# Editing an antibody against a bacterial BRCT domain-containing protein

The target, a bacterial BRCT domain-containing protein: MKDSYLVSDIFDNLSFVFTGSLEKLKRNDAKNIVELNGGRVSSSVSKNTSFLVAGSSAGSKLKKAQELGVKVITEFDFLKMIENE

The starting antibody Fv, numbered sequentially along each chain (H: heavy, L: light; target residues are unprefixed): VH: DVQLQESGPSLVKPSQTLSLTCSVTGDHILSGNWSWIRKFPGNRLEYMGFVTRNGKVNYNPSLKSRISITRDTSKNQYYLDLNSVTTEDTATYYCANLVKGYWGQGTLVTVSA VL: DIVLTQSPATLSVTPGNSVSLSCRASQSDSKLVHWYQQKSHESPRLLIKYTTFKVSGIPSRFSGSGSGTDFTLSINSVETEDFGMYFCQQISPTSLTFGGGTKLEIK

This is the structural model for those sequences.
């Protein structure tokens, strides 16, 4: 935590789960972007998950997110969050 | 429009503390994260550190023993203190919001006896 | 720490031609870079975020690509206003190091 660099806090207090195949980002790069911006990435969906980012061939995590009412967004939606407009 | 303006001494003696102010207009300092970057002679850039909107700081490990970044939200300013400077700290110092892409014009600080 | 090597150190080009600027990281890992332009007497300007994402307002002739350790900034049909210094910056939780820069100058 103290030894990790940040570039912003736009994802402060937000948690993400990635599922399926991403088109533009590698999973580790997406994780790094979330963490660089103050967020957390988890391997499993819970009721406390802020966003599920669903790529192609999303599986059981998508179903669980739907059951728990977790907001599902696309990779495109995620990328829009990090763009400076 | 958002403006960042660096201010402080242009000349500092070795072993002293270099202190700079960044004044932000057109945006509130609590709306973002604010950084200090420096450019050495020869065009090498170095990230120094930043302060988050929550007041947490993040420093380049190579400077961690000497650097302090603070802010004054009532003045809409943030500050750099770099202790125990040497001639190798001579550089142009920039304040910046790297996410939003705002940079000050830079201020040259020379460290010389 | 990670070293970013930018090459060439100086690149001479005739306006209208296209160029590619190289940035190479010393460690093989999945990494991201930002690209900056700094013209004479100006502050740095962010061009590309996270390797490929062009910042709003940046001309379409600029593009970024790469992955792993090798990253490229491409400028199609260089214009006279493009001459200056270009820097890459490693963007990771463990490193925000800048490269040494490439000077783009008129041939």
């Amino acid at each position: 935590m103290k030894d990790s660099y940040l570039v912003s806090d736009i994802f402060d207090n937000l948690s993400f789960v990635f599922t399926g195949s991403l088109e533009k980002l590698k999973r580790n790069d997406a994780k790094n972007i979330v963490e660089l911006n103050g967020g957390r990435v988890s391997s499993s969906v819970s009721k406390n998950t802020s966003f599920l980012v669903a790529g192609s061939s999303a599986g059981s995590k998508l179903k669980k997110a739907q059951e728990l009412g977790v907001k599902v967004i696309t990779e495109f939606d995620f990328l829009k969050m990090i763009e400076n407009e | 429009d958002v403006q960042l303006q660096e201010s402080g001494p242009s000349l500092v003696k070795p072993s002293q503390t270099l202190s700079l102010t960044c004044s932000v207009t057109g945006d509130h300092i609590l709306s973002g994260n604010w950084s200090w970057i420096r450019k050495f002679p020869g065009n090498r850039l170095e990230y120094m550190g930043f302060v988050t909107r929550n007041g947490k700081v993040n420093y380049n490990p190579s400077l961690k023993s000497r650097i302090s970044i603070t802010r004054d939200t009532s003045k809409n300013q943030y500050y750099l203190d770099l202790n125990s400077v040497t001639t190798e700290d001579t550089a142009t110092y920039y304040c910046a919001n790297l996410v939003k892409g705002y940079w000050g014009q830079g201020t040259l600080v020379t460290v010389s006896a | 720490d990670i070293v970013l090597t930018q090459s060439p150190a100086t690149l001479s080009v005739t306006p209208g031609n296209s160029v590619s600027l190289s940035c190479r990281a010393s460690q093989s890992d999945s990494k991201l870079v930002h690209w900056y332009q700094q013209k004479s007497h100006e502050s740095p300007r962010l061009l590309i975020k996270y390797t490929t994402f062009k910042v709003s307002g940046i001309p379409s002739r600029f593009s970024g690509s790469g992955s792993g350790t090798d990253f490229t900034l491409s400028i199609n049909s260089v214009e006279t206003e493009d001459f200056g210094m270009y820097f890459c910056q490693q963007i990771s939780p463990t490193s925000l190091t800048f490269g040494g820069g490439t000077k783009l100058e008129i041939k």

All structures and binding outcomes here come from computation, and none has been measured.

## Trial 1: H:T52L and L:V55M

Q: H:T52 grazes L6 and D9, while L:V55 has no steady contact. What is the predicted binding consequence of H:T52L with L:V55M?

A: None. The leucine packs on L6 and L:S67 bonds to K26, but hydrogen bonds to D9 and D12 disappear, perhaps cancelling the gain. The parent sequence stays.

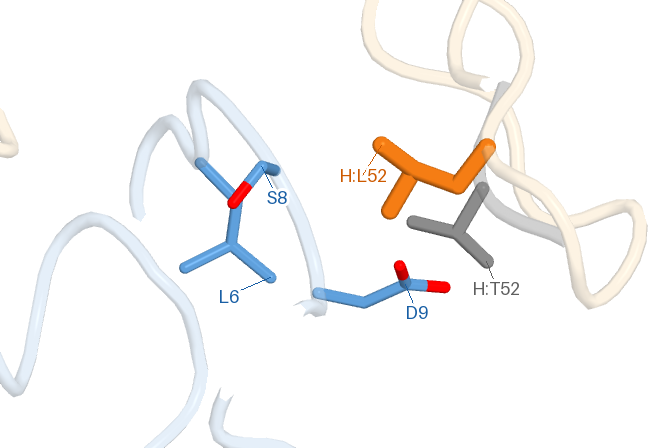
H:T52L beside L6, S8 and D9, with the old side chain gray, the new one orange and target residues blue. Each close-up shows one of several predicted models, with close polar atoms joined by dashes; the discussion ignores those that don't recur across predictions.

## Trial 2: H:N33Q, L:S92N and L:P93K

Q: H:N33 touches S8 and hydrogen-bonds to D9. L:S92 brushes Y5 and L36, and L:P93 packs on N32 and L36 while bonding backbone to backbone with Y5. Do these edits strengthen the predicted hold?

A: No, it stays roughly level. The glutamine bonds to V7's backbone instead of D9, and the lysine trades proline's packing for a salt bridge with E35.

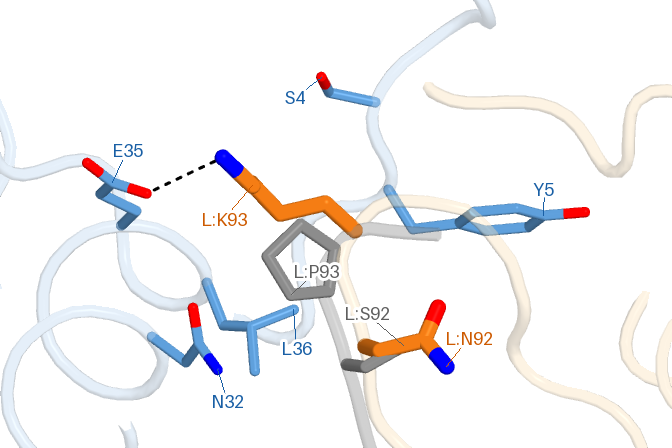
L:P93K and L:S92N near Y5, N32, E35 and L36.

## Trial 3: L:T94S

Q: L:T94 only skims Y5. Does L:T94S weaken or strengthen the modelled association?

A: Neither. Serine skims Y5 too, so the missing methyl group probably contributes little here.

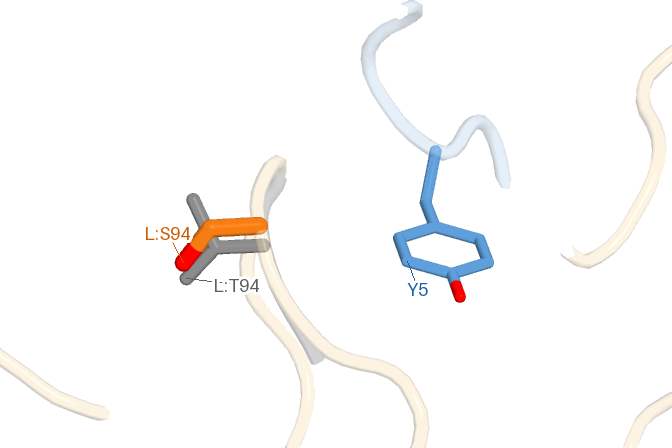
L:T94S next to Y5.

## Trial 4: H:F50Y and H:N58G

Q: H:F50 packs on L6 and V7. H:N58 packs on Y5 and bonds to S4's backbone. Would swapping in H:F50Y and H:N58G upgrade predicted binding?

A: No, more of a wash. Glycine loses both contacts, but tyrosine reaches Y5 and bonds to the S4 and L6 backbone, plausibly compensating.

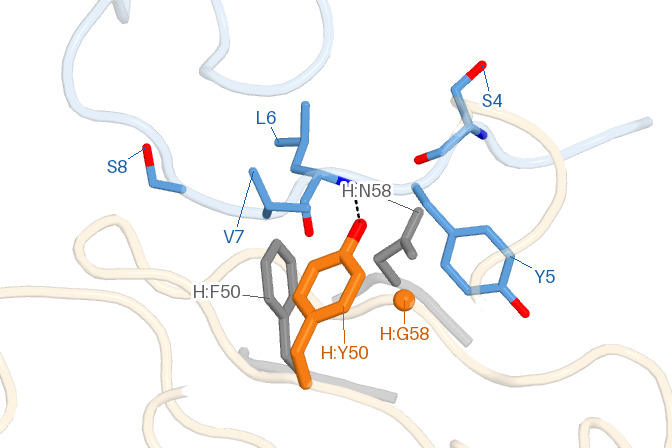
H:F50Y and H:N58G along S4 to S8.

## Trial 5: L:Y50F and L:L96F

Q: L:Y50 packs on I33 and I82 and hydrogen-bonds to N37, while L:L96 rests on Y5 and V7. What is the prediction for putting phenylalanine at both?

A: Decline. Both rings keep the packing, but L:F50 has no hydroxyl for N37. That is a likely cost, though L:L96F may share the blame. Both edits are dropped.

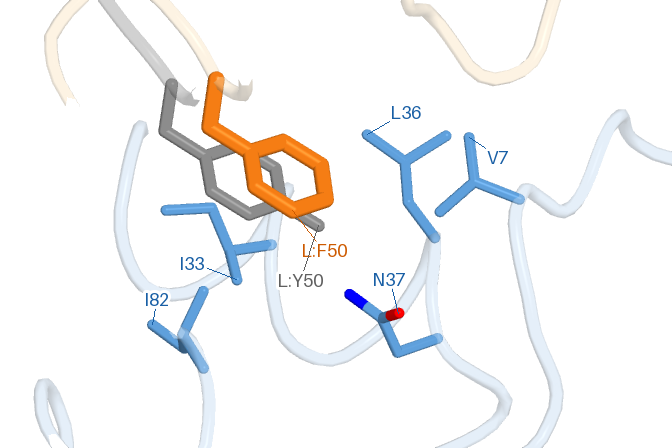
L:Y50F among I33, N37 and I82.

## Trial 6: H:N54K

Q: H:N54 hydrogen-bonds to D12. Does H:N54K tighten the computed grip?

A: No, it holds about steady. Lysine makes a salt bridge with D12, but that only replaces one polar contact with another, and H:N33 loses its bond to D9.

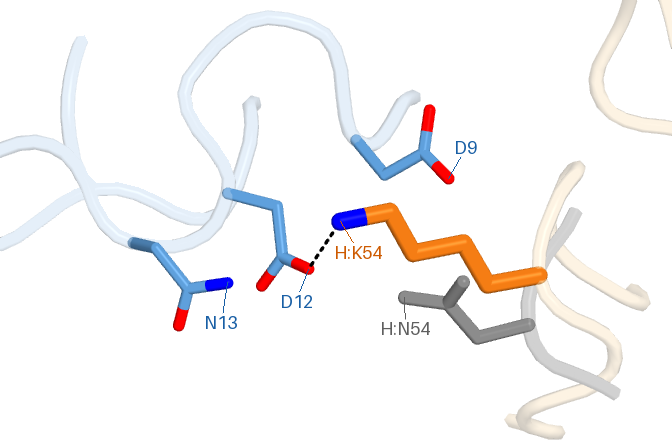
H:N54K near D9, D12 and N13.

## Trial 7: H:K56R

Q: H:K56 has no lasting target contact. Does H:K56R weaken or strengthen the predicted association?

A: It does neither. Arginine forms a salt bridge with D12, but water may compete well for these charges. The parent sequence is still the starting design.

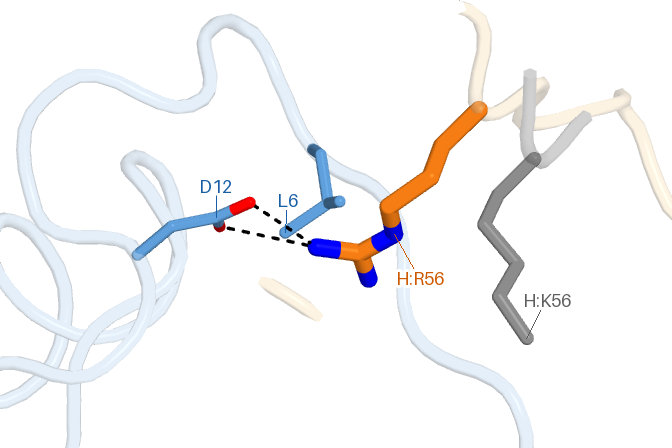
H:K56R near L6 and D12.

## Trial 8: L:D29S, L:Y50W and L:L96S

Q: L:D29 makes no stable contact, L:Y50 engages I33, N37 and I82, and L:L96 touches Y5 and V7. Would these three swaps be a predicted upgrade?

A: No, a large downgrade, with no reliable binding pose. Tryptophan may crowd the tyrosine's site while serine removes hydrophobic packing, but the effects cannot be separated.

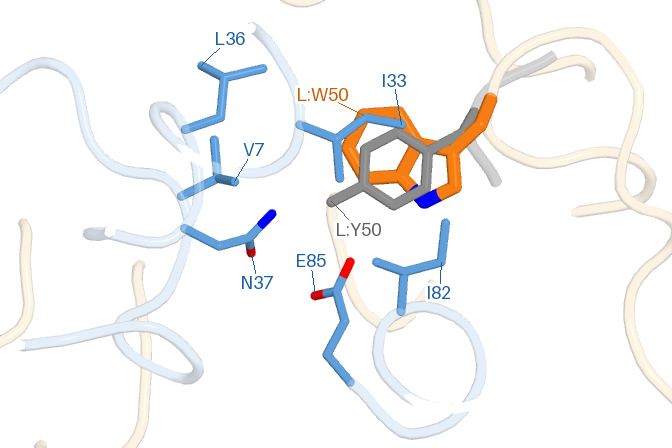
L:Y50W with I33, N37 and I82.

## Trial 9: L:L32Y and L:S92L

Q: L:L32 packs on D29 and I33, and L:S92 lightly touches Y5 and L36. What does L:L32Y with L:S92L do to expected binding?

A: Decline, and a steep one. The complex can no longer be modelled confidently. Two larger side chains may simply not fit against this target helix.

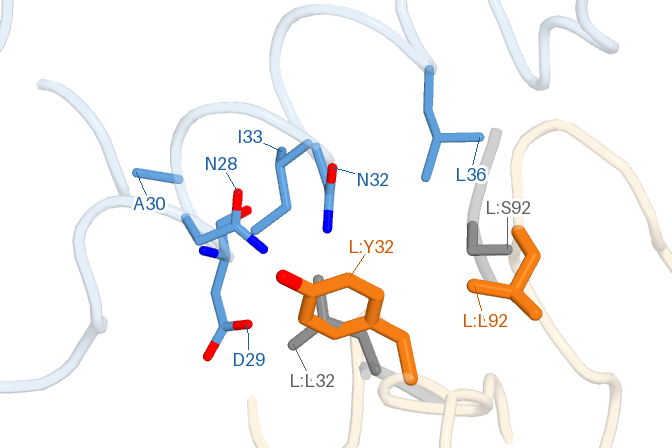
L:L32Y and L:S92L facing D29, N32, I33 and L36.

## Trial 10: L:Y50W and L:P93S

Q: L:Y50 contacts I33, N37 and I82, while L:P93 contacts Y5, N32 and L36. Does this pair of edits strengthen predicted binding?

A: No, it gets weaker, and the pose is uncertain. L:Y50W is common to two setbacks, which makes it a suspect, although serine could also loosen CDR-L3.

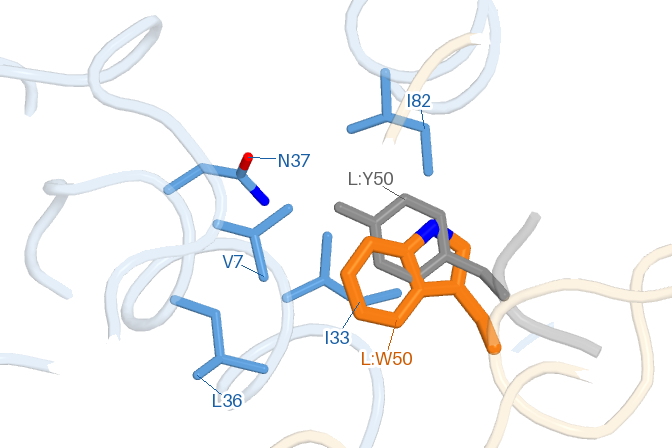
L:Y50W near V7, I33, N37 and I82.

## Trial 11: L:T52F, L:F53L and L:T94S

Q: L:T52 has no steady contact, L:F53 packs on L25 and L79, and L:T94 grazes Y5. Do these edits weaken or strengthen the modelled association?

A: They strengthen it, and all three enter the parent sequence. L:F52 covers K24, L25 and L79, while L:L53 packs on I82. Since L:T94S was neutral alone, the gain probably comes from the CDR-L2 pair covering more hydrophobic surface.

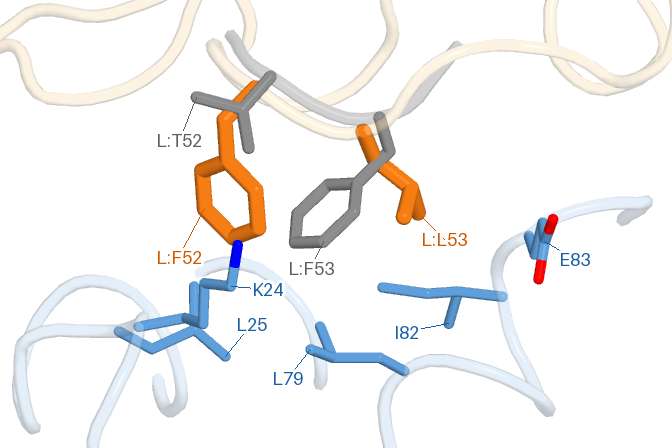
L:F53L and L:T52F against K24, L25, L79 and I82.

## Trial 12: H:T52D, L:Y50K and L:S94E

Q: H:T52 just reaches D9, L:Y50 holds I33, N37 and I82, and L:S94 brushes Y5. Would three charged replacements upgrade predicted binding?

A: No, they are a severe downgrade, leaving no trustworthy pose. Aspartate may repel D9, and lysine is probably a poor substitute for a ring between two isoleucines.

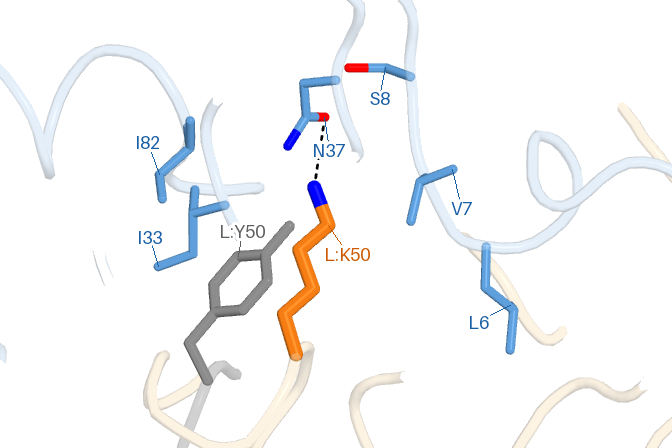
L:Y50K near I33, N37 and I82.

## Trial 13: H:V99M and L:S92N

Q: H:V99 packs on V7 and E85, while L:S92 skims Y5 and L36. What verdict describes the predicted effect of H:V99M with L:S92N?

A: Decline. Methionine keeps the same partners and asparagine adds only a faint touch on N32, so the contacts do not explain it.

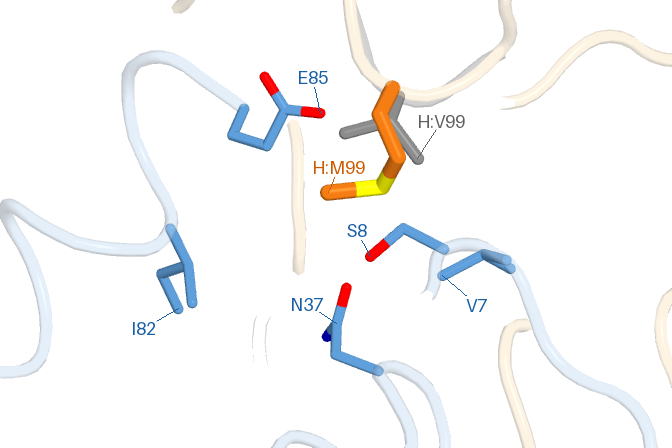
H:V99M near V7 and E85.

## Trial 14: L:K49N

Q: The framework residue L:K49 hydrogen-bonds to I82's backbone. Does L:K49N strengthen the computed hold?

A: No, it weakens it. Asparagine only grazes I82 and N84, despite new CDR-H3 bonds to N84. Lysine's reach and charge probably suit the end of this helix, where backbone carbonyls are exposed.

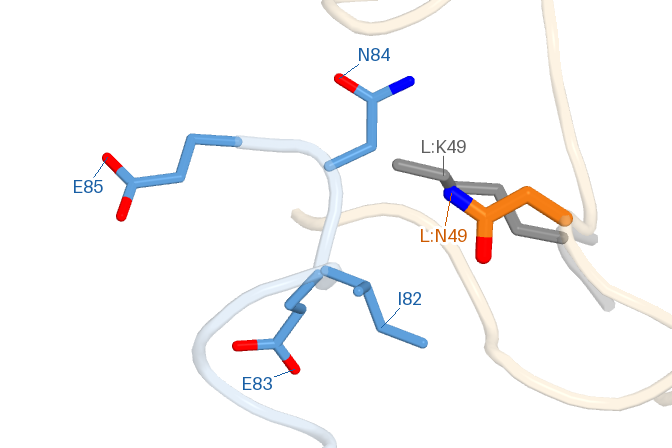
L:K49N beside I82 to E85.

## Trial 15: H:V99M and H:K100R

Q: H:V99 sits on V7 and E85, and H:K100 scarcely reaches E85. Do H:V99M and H:K100R weaken or strengthen the predicted association?

A: They strengthen it, and both join the parent sequence. Methionine keeps valine's partners, while arginine forms a salt bridge with E85. That bridge is the likelier cause, given how H:V99M fared in trial 13, but neither edit is tested alone.

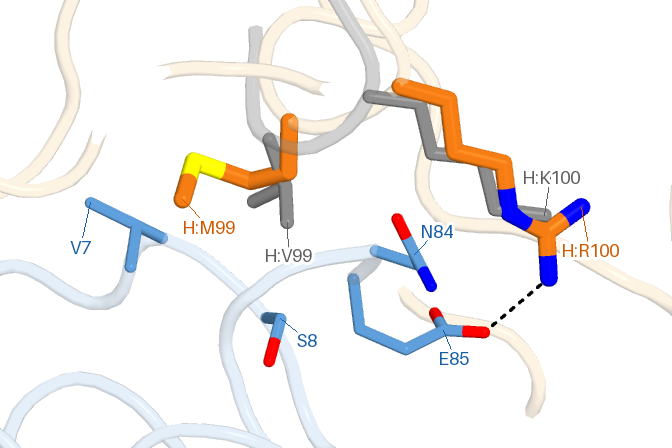
H:V99M and H:K100R near V7, N84 and E85.

## Trial 16: L:P93R

Q: L:P93 packs on N32 and L36 and shares a backbone hydrogen bond with Y5. Would swapping in L:P93R be a predicted upgrade?

A: Yes, an upgrade, and it is kept. Arginine itself hardly touches Y5, but the interface rearranges: L:S94 packs on Y5, H:N33 switches from D9 to V7's backbone, and L:S56 bonds to N84. Some heavy-chain packing on Y5 and L6 is lost. The benefit seems indirect, perhaps from the shifted pose.

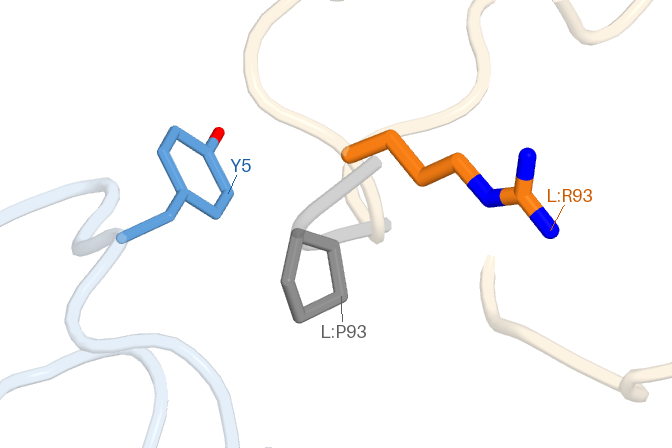
L:P93R near Y5, with the old binder laid onto the new pose.

## Trial 17: L:D29V and L:K31I

Q: L:D29 has no steady partner, and L:K31 brushes N32. How does L:D29V with L:K31I affect modelled binding?

A: Improvement. L:I31 packs on the target's D29 and I33, L:S30 hydrogen-bonds to D29 and N32, and L:L32 moves onto L36. The valine makes no steady contact, though removing an acid may help CDR-L1 approach the acidic D29. Both edits carry forward.

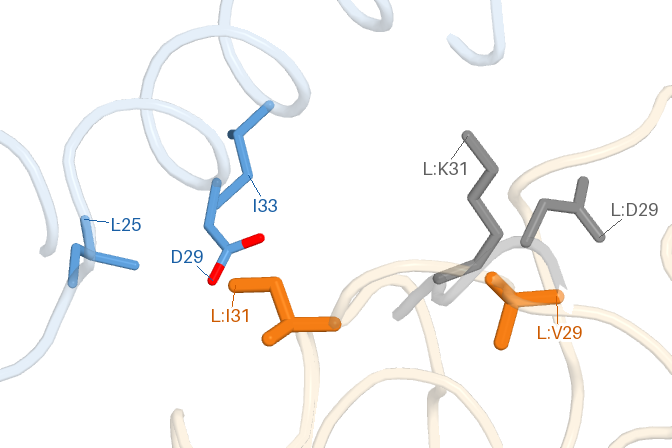
L:K31I and L:D29V near L25, D29 and I33, with the old binder laid onto the new pose.

## Trial 18: H:R100Y and L:S94T

Q: H:R100 packs on E85 and forms a salt bridge with it, while L:S94 packs on Y5. Do H:R100Y and L:S94T strengthen the expected hold?

A: No, it gets much weaker. Tyrosine contacts N84 instead of E85, and threonine loses Y5. The broken salt bridge is a likely cause, but position L:94 may matter more in this pose than it did in trial 3.

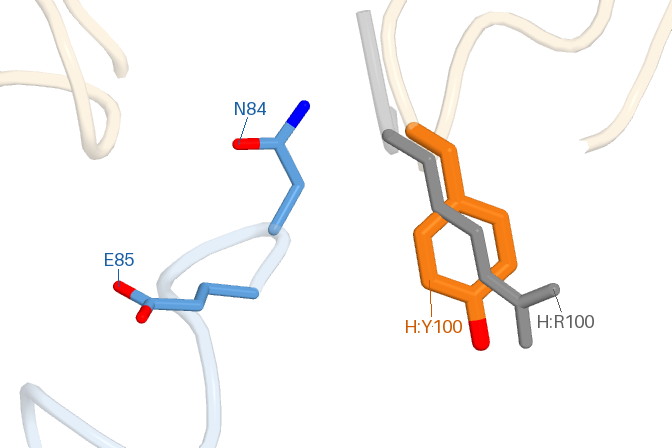
H:R100Y beside N84 and E85.

## The final design

The best design comes from trial 17. It carries H:V99M, H:K100R, L:D29V, L:K31I, L:T52F, L:F53L, L:P93R and L:T94S, and is predicted to bind far better than the start, with a confidently modelled interface.

Its sequence: VH: DVQLQESGPSLVKPSQTLSLTCSVTGDHILSGNWSWIRKFPGNRLEYMGFVTRNGKVNYNPSLKSRISITRDTSKNQYYLDLNSVTTEDTATYYCANLMRGYWGQGTLVTVSA VL: DIVLTQSPATLSVTPGNSVSLSCRASQSVSILVHWYQQKSHESPRLLIKYTFLKVSGIPSRFSGSGSGTDFTLSINSVETEDFGMYFCQQISRSSLTFGGGTKLEIK

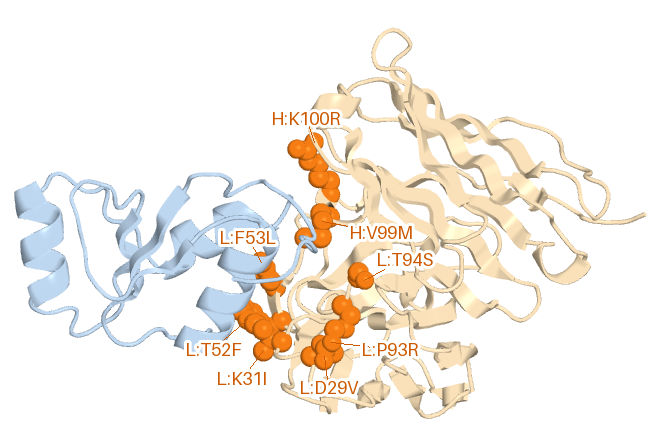
The final complex, with the target pale blue, the binder pale orange and side chains that differ from the start as orange spheres.

## What this target wants

The predictions favor hydrophobic cover over the target's helices: an aromatic ring at L:52 on L25 and L79, and aliphatic side chains at L:53, L:31 and L:32 for I82, I33 and L36. They favor tyrosine at L:50, which combines packing with a hydrogen bond to N37. Every variant replacing it fares worse, although each includes other edits.

At the target's acidic C-terminus, they favor long positive side chains, with lysine at L:49 for the backbone and arginine at H:100 for E85. H:F50, H:M99, L:I91, L:S94 and L:L96 cover Y5 and V7, and L:93 does better with arginine than proline, apparently through the overall fit.

New salt bridges to D12 bring no predicted gain. The changes to avoid are shortening L:K49, enlarging L:32 and L:92 together, and combinations that sacrifice L:Y50 or the E85 salt bridge.